Engineer: The target is aminoglycoside-2''-adenylyltransferase from Novosphingobium: MTLAAPLRSTLLAVADVMAPARHDWWIVASAALALHGVEVGDVRDVDVLIDPRDAAAVLDPLGLKPAVGRSDGRFRSDLFVTWTSAALPIELFAGFDVFDGATWRGVIPTSREPISVGDSIIWVPSRADLHAMLLRFGRDKDIARAALLNPSDPFPSRSGSA

The starting nanobody, numbered sequentially, is: QVKLQESGGGLVQPGESLTLSCAVSVRDFTFPLMGWYRQAPGKQREMVASIFRNGNTNYLDSVKGRFTVSRDNTKNTVKLQMNSLKPEDTAIYYCNAYGSYLDDRSSYWGQGTQVTVSS

Computed backbone of the complex, before any changes:
Amino acid sequence: MTLAAPLRSTLLAVADVMAPARHDWWIVASAALALHGVEVGDVRDVDVLIDPRDAAAVLDPLGLKPAVGRSDGRFRSDLFVTWTSAALPIELFAGFDVFDGATWRGVIPTSREPISVGDSIIWVPSRADLHAMLLRFGRDKDIARAALLNPSDPFPSRSGSA
Amino acid sequence: QVKLQESGGGLVQPGESLTLSCAVSVRDFTFPLMGWYRQAPGKQREMVASIFRNGNTNYLDSVKGRFTVSRDNTKNTVKLQMNSLKPEDTAIYYCNAYGSYLDDRSSYWGQGTQVTVSS
């Protein structure tokens, strides 16, 4: 797997930052697409969805306090904190919701897949879960990226990597 | 089984220094993250210093410039140099390590060592 050096370095840092966690976590958004082999251009940060029960254990060693993430009328989160000491910013969030036009609905992947980066394991949603998440996000760029994932591909591993 | 053993605690006067050391029973594994927490009577346990296996460190604001954390990945030891000690630094200090080693646990803690700074 060929990753740009800043992204690779940041993913290694995420594995170490997340060592205190006892519950599932995932790389999501553009970095997750890159880990699945989708060409997403310039990845500028790494988004990590964490369990709120892990927040104290993960944030305390970083010297960070939890902060409520309120974004726009489309996305929100109960926790959103940025750690900037890696090569790219690491964005940690929990309690992530997406508005579907009527109701706020939680976004928690139902799968997670291991990706090896150096000696570390990074977790991502399956291609199918990531595809479904992008469709729920619903922005033009999310829809375009969902099309690139192609969850119905009958031969998903032709090159031997995801 | 992973065991962590702190040493170096004791009674000192304000302004003096102590070095805490923590030995880990495992030698063939480098923990992603190690550090020191403290708990004073009647207070919640708080992170004092942390150090990643790549050497990056983080500190509690009240100890920055006075305390220095370091680790030796070959010996699996972590140390806390505590300079300019104040009565407010009085606490039980706990060594910890995060990472999975041959079991389902993600964290490992020592039993603690008492540091007392007289007033």

Analyst: Every structure and binding effect here is computed rather than measured.

Engineer: The binder's Arg53, in CDR2, forms a salt bridge with Asp16 on a target helix. I need something at least as good as the start. Is p.Arg53Ile predicted to clear that bar?

Analyst: No, it falls far short, with no reliable pose. Isoleucine cannot pair with a carboxylate, so the lost positive charge is the likely cause.

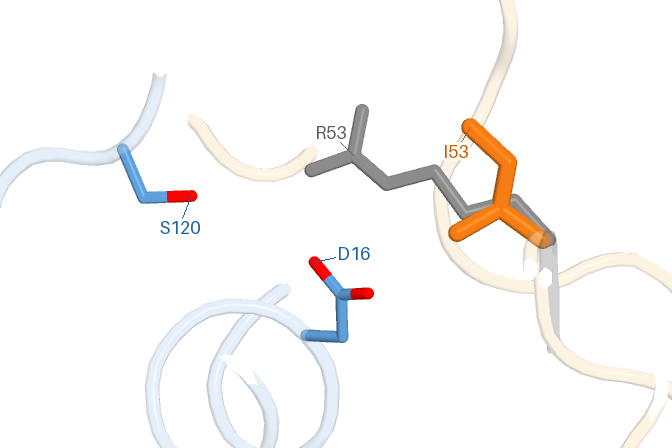
The p.Arg53Ile site near target Asp16 and Ser120, overlaid on the earlier pose, with the old side chain gray, the new orange and target residues blue. The close-ups each come from a single predicted structure, whose polar contacts are dashed; the description keeps to bonds found in a majority of the models.

Engineer: Next come p.Asn58Asp and p.Ser106Asp. Asn58, in CDR2, hydrogen-bonds to the target's Pro61 backbone and lies against Leu62, while Ser106, in CDR3, grazes the target from Ala19 to Arg22. Suppose I say the pair would impair recognition. True?

Analyst: True, predicted recognition suffers badly, and no dependable pose emerges. Aspartate cannot donate a hydrogen bond as asparagine does, but either replacement could be responsible.

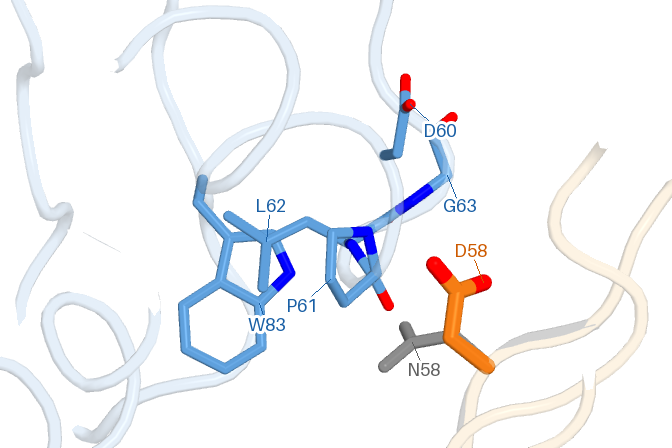
The p.Asn58Asp site near target Pro61, Leu62 and Trp83, overlaid on the earlier pose.

Engineer: Phe52, in CDR2, rests against the target's Asp16, Val17, Leu62 and Trp83, and Gly99, in CDR3, brushes its Ala19. Will p.Phe52Tyr with p.Gly99Asp let the binder engage more strongly?

Analyst: No, much less strongly in the prediction. The binder moves elsewhere, with Tyr52 hydrogen-bonding to target His131 and touching Ile143, Ala146 and Ala147, while Asp99 finds no stable partner. The original site may not accommodate the added hydroxyl or the added charge.

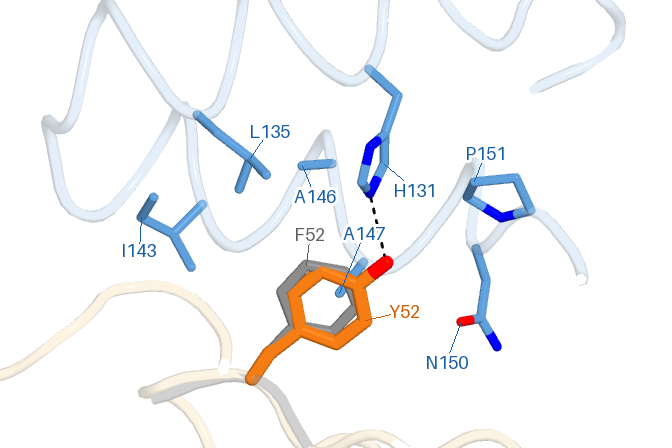
The p.Phe52Tyr site near target His131, Ile143, Ala146 and Ala147, with the old binder overlaid on the new pose.

Engineer: Back to Arg53 and its salt bridge with target Asp16. Is the p.Arg53Asn variant worse at binding than the start?

Analyst: Yes, it is predicted to be far worse, without a credible pose. Asparagine is polar but short and neutral, so polarity alone apparently cannot stand in for the charge.

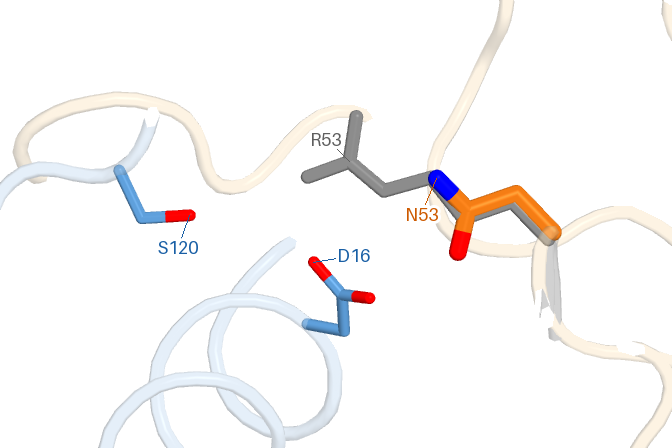
The p.Arg53Asn site near target Asp16 and Ser120, overlaid on the earlier pose.

Engineer: Tyr98, in CDR3, lies against the target's Ala19, Pro20 and Pro61, and Ser106 skims the loop around Pro20. Does p.Tyr98Phe with p.Ser106Pro enhance affinity?

Analyst: No, computed affinity is greatly diminished and the placement is uncertain. Both replacements remove a hydroxyl, and proline also restricts the backbone, but their effects cannot be separated.

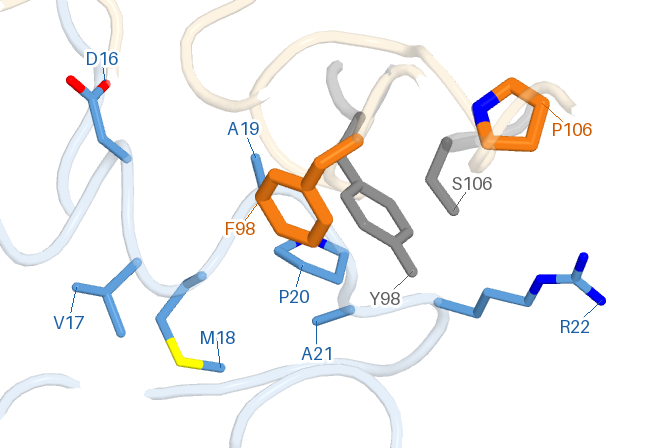
The p.Tyr98Phe and p.Ser106Pro sites near target Ala19 to Arg22, overlaid on the earlier pose.

Engineer: Asn56, in CDR2, only just reaches the target's Ser85. Is it true that p.Asn56Leu would leave binding unaffected?

Analyst: No, predicted binding rises. Leu56 settles against Trp83 on a target strand, whose aromatic ring probably suits a hydrocarbon side chain better than an amide. This becomes the best design so far.

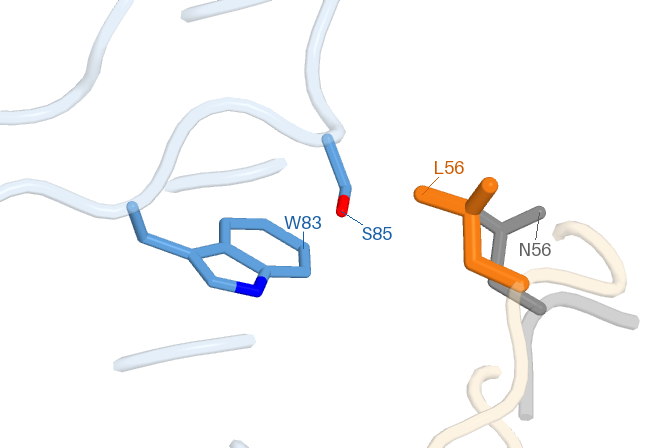
The p.Asn56Leu site beside target Trp83 and Ser85.

Engineer: In that design, Leu56 touches target Trp83 and Ser106 hydrogen-bonds to the target's Pro20 backbone. Does a variant with p.Leu56Asn and p.Ser106Glu at least match it?

Analyst: No, it is predicted to fall well short, with no trustworthy pose. It amounts to the starting design plus Glu106, so the glutamate seems harmful in itself, perhaps because it cannot donate a hydrogen bond to that backbone.

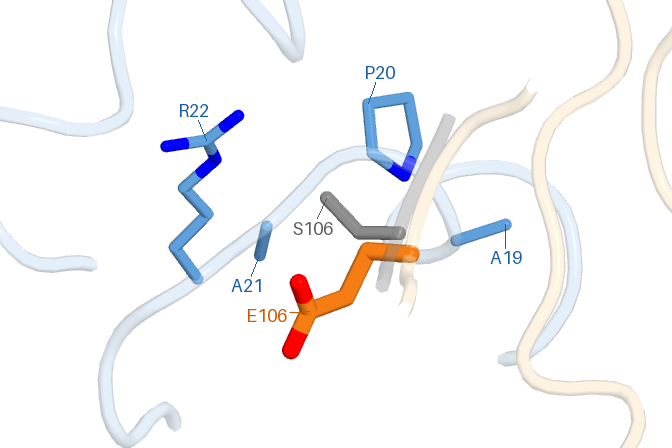
The p.Ser106Glu site near target Ala19, Pro20, Ala21 and Arg22.

Engineer: Now keep Leu56 and combine p.Gly99Phe with p.Ser106Glu. Gly99 grazes target Ala19, and Ser106 has its bond to Pro20. My claim is that recognition would be impaired. True?

Analyst: True, the modelled impairment is severe, and the pose is unresolved. Glu106 is already suspect, so this says little about phenylalanine at 99.

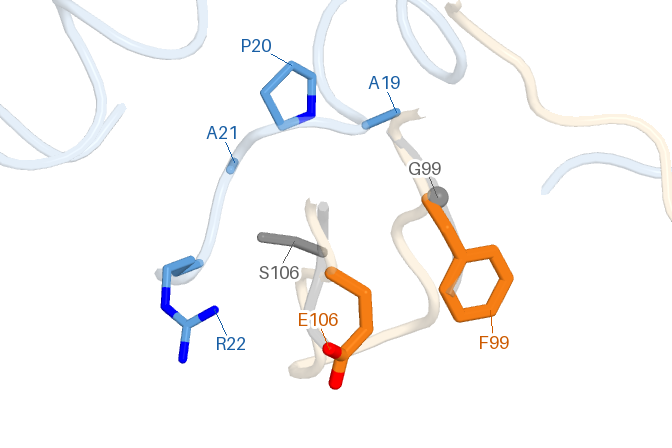
The p.Gly99Phe and p.Ser106Glu sites near target Ala19 to Arg22, overlaid on the earlier pose.

Engineer: Will p.Tyr98Ala alone, replacing the ring that contacts target Ala19, Pro20 and Pro61, strengthen engagement?

Analyst: No, expected engagement is far weaker. Ala98 reaches only Pro20. The large ring probably matters because it spans two separate stretches of the target, and prolines make good partners for aromatics.

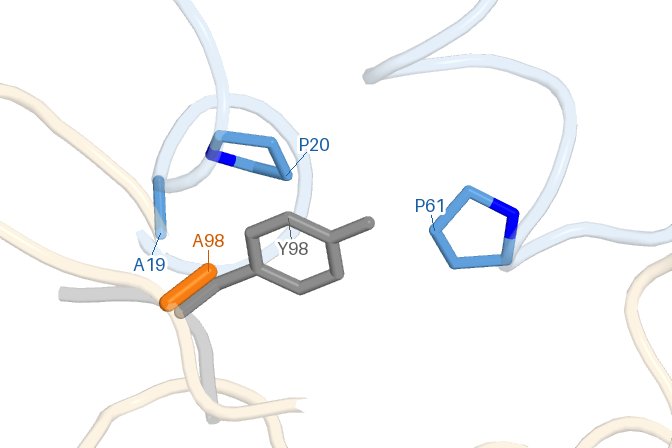
The p.Tyr98Ala site beside target Ala19, Pro20 and Pro61.

Engineer: Take p.Phe52Thr with p.Arg53Lys. Phe52 covers the target's Asp16, Val17, Leu62 and Trp83, and Arg53 pairs with Asp16. Does this variant bind worse than the best design so far?

Analyst: No, it is predicted to bind better, and both replacements carry forward. Thr52 touches only Asp16, while Lys53 keeps the salt bridge and adds a backbone hydrogen bond with that residue. Binder Tyr37 gains a hydrogen bond to target Asp60, and Leu56 extends to target Ser85 and Ala86, although Asn58 and Ser106 lose their bonds to the target backbone. The binder may be seating more comfortably, but neither replacement can take the credit alone.

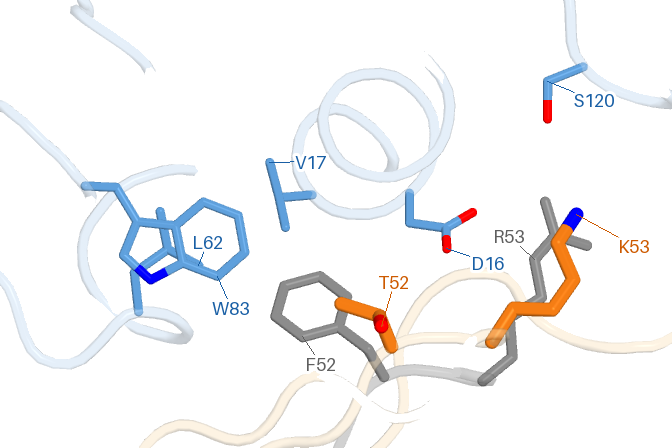
The p.Phe52Thr and p.Arg53Lys sites beside target Asp16, Val17, Leu62 and Trp83.

Engineer: Leu56 now lies against target Trp83, Ser85 and Ala86, and Asn58 touches Leu62 and hydrogen-bonds to Trp83. Does p.Leu56Asn with p.Asn58Tyr show enhanced affinity?

Analyst: No, predicted affinity drops sharply, with no convincing pose. Giving up the leucine probably costs packing, and tyrosine may crowd Trp83, though their shares are unknown.

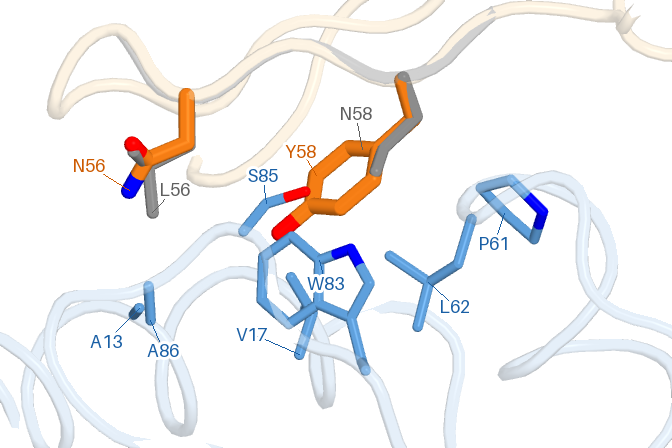
The p.Leu56Asn and p.Asn58Tyr sites near target Leu62, Trp83, Ser85 and Ala86, overlaid on the earlier pose.

Engineer: Thr52 leans on target Asp16. Would p.Thr52Ser leave binding unaffected?

Analyst: No, computed binding falls steeply. Ser52 still touches Asp16, but the pose shifts and Lys53 loses its backbone hydrogen bond. Threonine's extra methyl group may supply just enough bulk to hold this part of CDR2 in position.

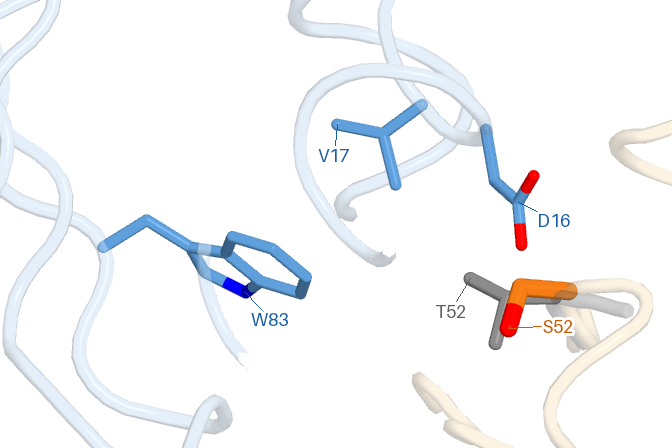
The p.Thr52Ser site beside target Asp16, Val17 and Trp83.

Engineer: Consider p.Leu56Met, at the residue covering target Trp83, Ser85 and Ala86. Does it equal or beat the best design so far?

Analyst: No, it falls short in the prediction. Met56 keeps those neighbors and also reaches target Ala13, so the contacts do not explain the loss. Its greater flexibility may make it costlier to hold in place.

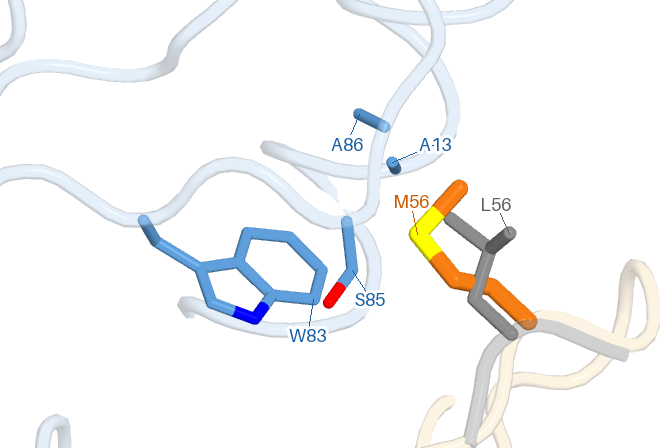
The p.Leu56Met site beside target Ala13, Trp83, Ser85 and Ala86.

Engineer: Arg105, in CDR3, hardly reaches the target's Ala21. Is it true that p.Arg105Lys would impair recognition?

Analyst: Not true; predicted recognition stays about steady. Lys105 makes no lasting contact, suggesting that this position is peripheral. The best design so far keeps Arg105.

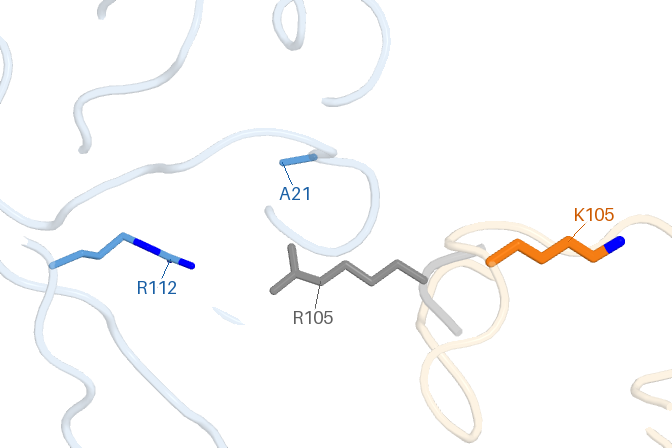
The p.Arg105Lys site near target Ala21 and Arg112.

Engineer: Thr52 contacts target Asp16, and Leu56 the patch around Trp83. Will p.Thr52Asn with p.Leu56Tyr make the binder engage more strongly?

Analyst: No, far less strongly by prediction, and no pose is well supported. Both branched side chains give way to larger ones, and either could spoil the fit.

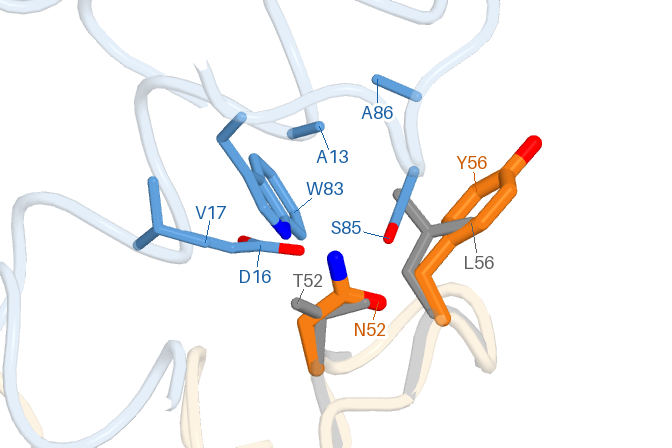
The p.Thr52Asn and p.Leu56Tyr sites near target Asp16, Trp83, Ser85 and Ala86, overlaid on the earlier pose.

Engineer: Which design comes out best overall?

Analyst: The one carrying p.Phe52Thr, p.Arg53Lys and p.Asn56Leu. It is predicted to bind better than the start, with a confidently modelled interface: QVKLQESGGGLVQPGESLTLSCAVSVRDFTFPLMGWYRQAPGKQREMVASITKNGLTNYLDSVKGRFTVSRDNTKNTVKLQMNSLKPEDTAIYYCNAYGSYLDDRSSYWGQGTQVTVSS

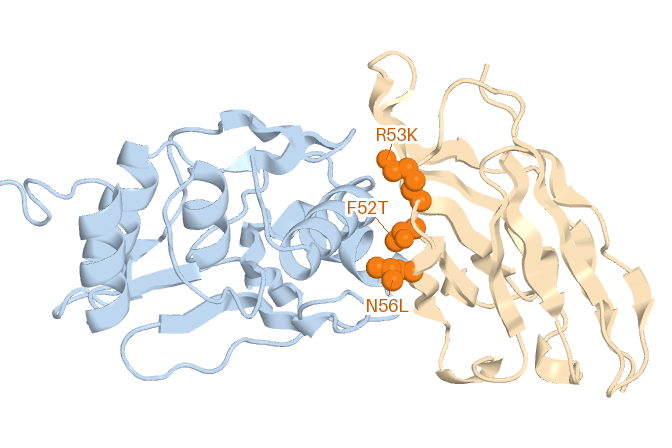
The whole final complex, with the target pale blue, the binder pale orange and side chains that differ from the start as orange spheres.

Engineer: What does this target want from a binder?

Analyst: The predictions favor a positive charge at binder position 53 facing target Asp16, best as lysine alongside threonine at 52. They favor leucine at 56 against target Trp83, and a large ring, here Tyr98, across target Ala19, Pro20 and Pro61.

Around these, the binder's Pro32, Leu33 and Met47 supply packing, while its Tyr37, Ser50 and Asn58 hydrogen-bond to target Asp60, the Pro61 backbone and Trp83, respectively. Position 105 tolerates either arginine or lysine.

The predictions argue against neutral residues at 53, serine at 52, methionine or asparagine at 56, alanine at 98 and glutamate at 106. Replacements at 58 and 99 appear only in unfavorable pairs, so their individual effects remain open.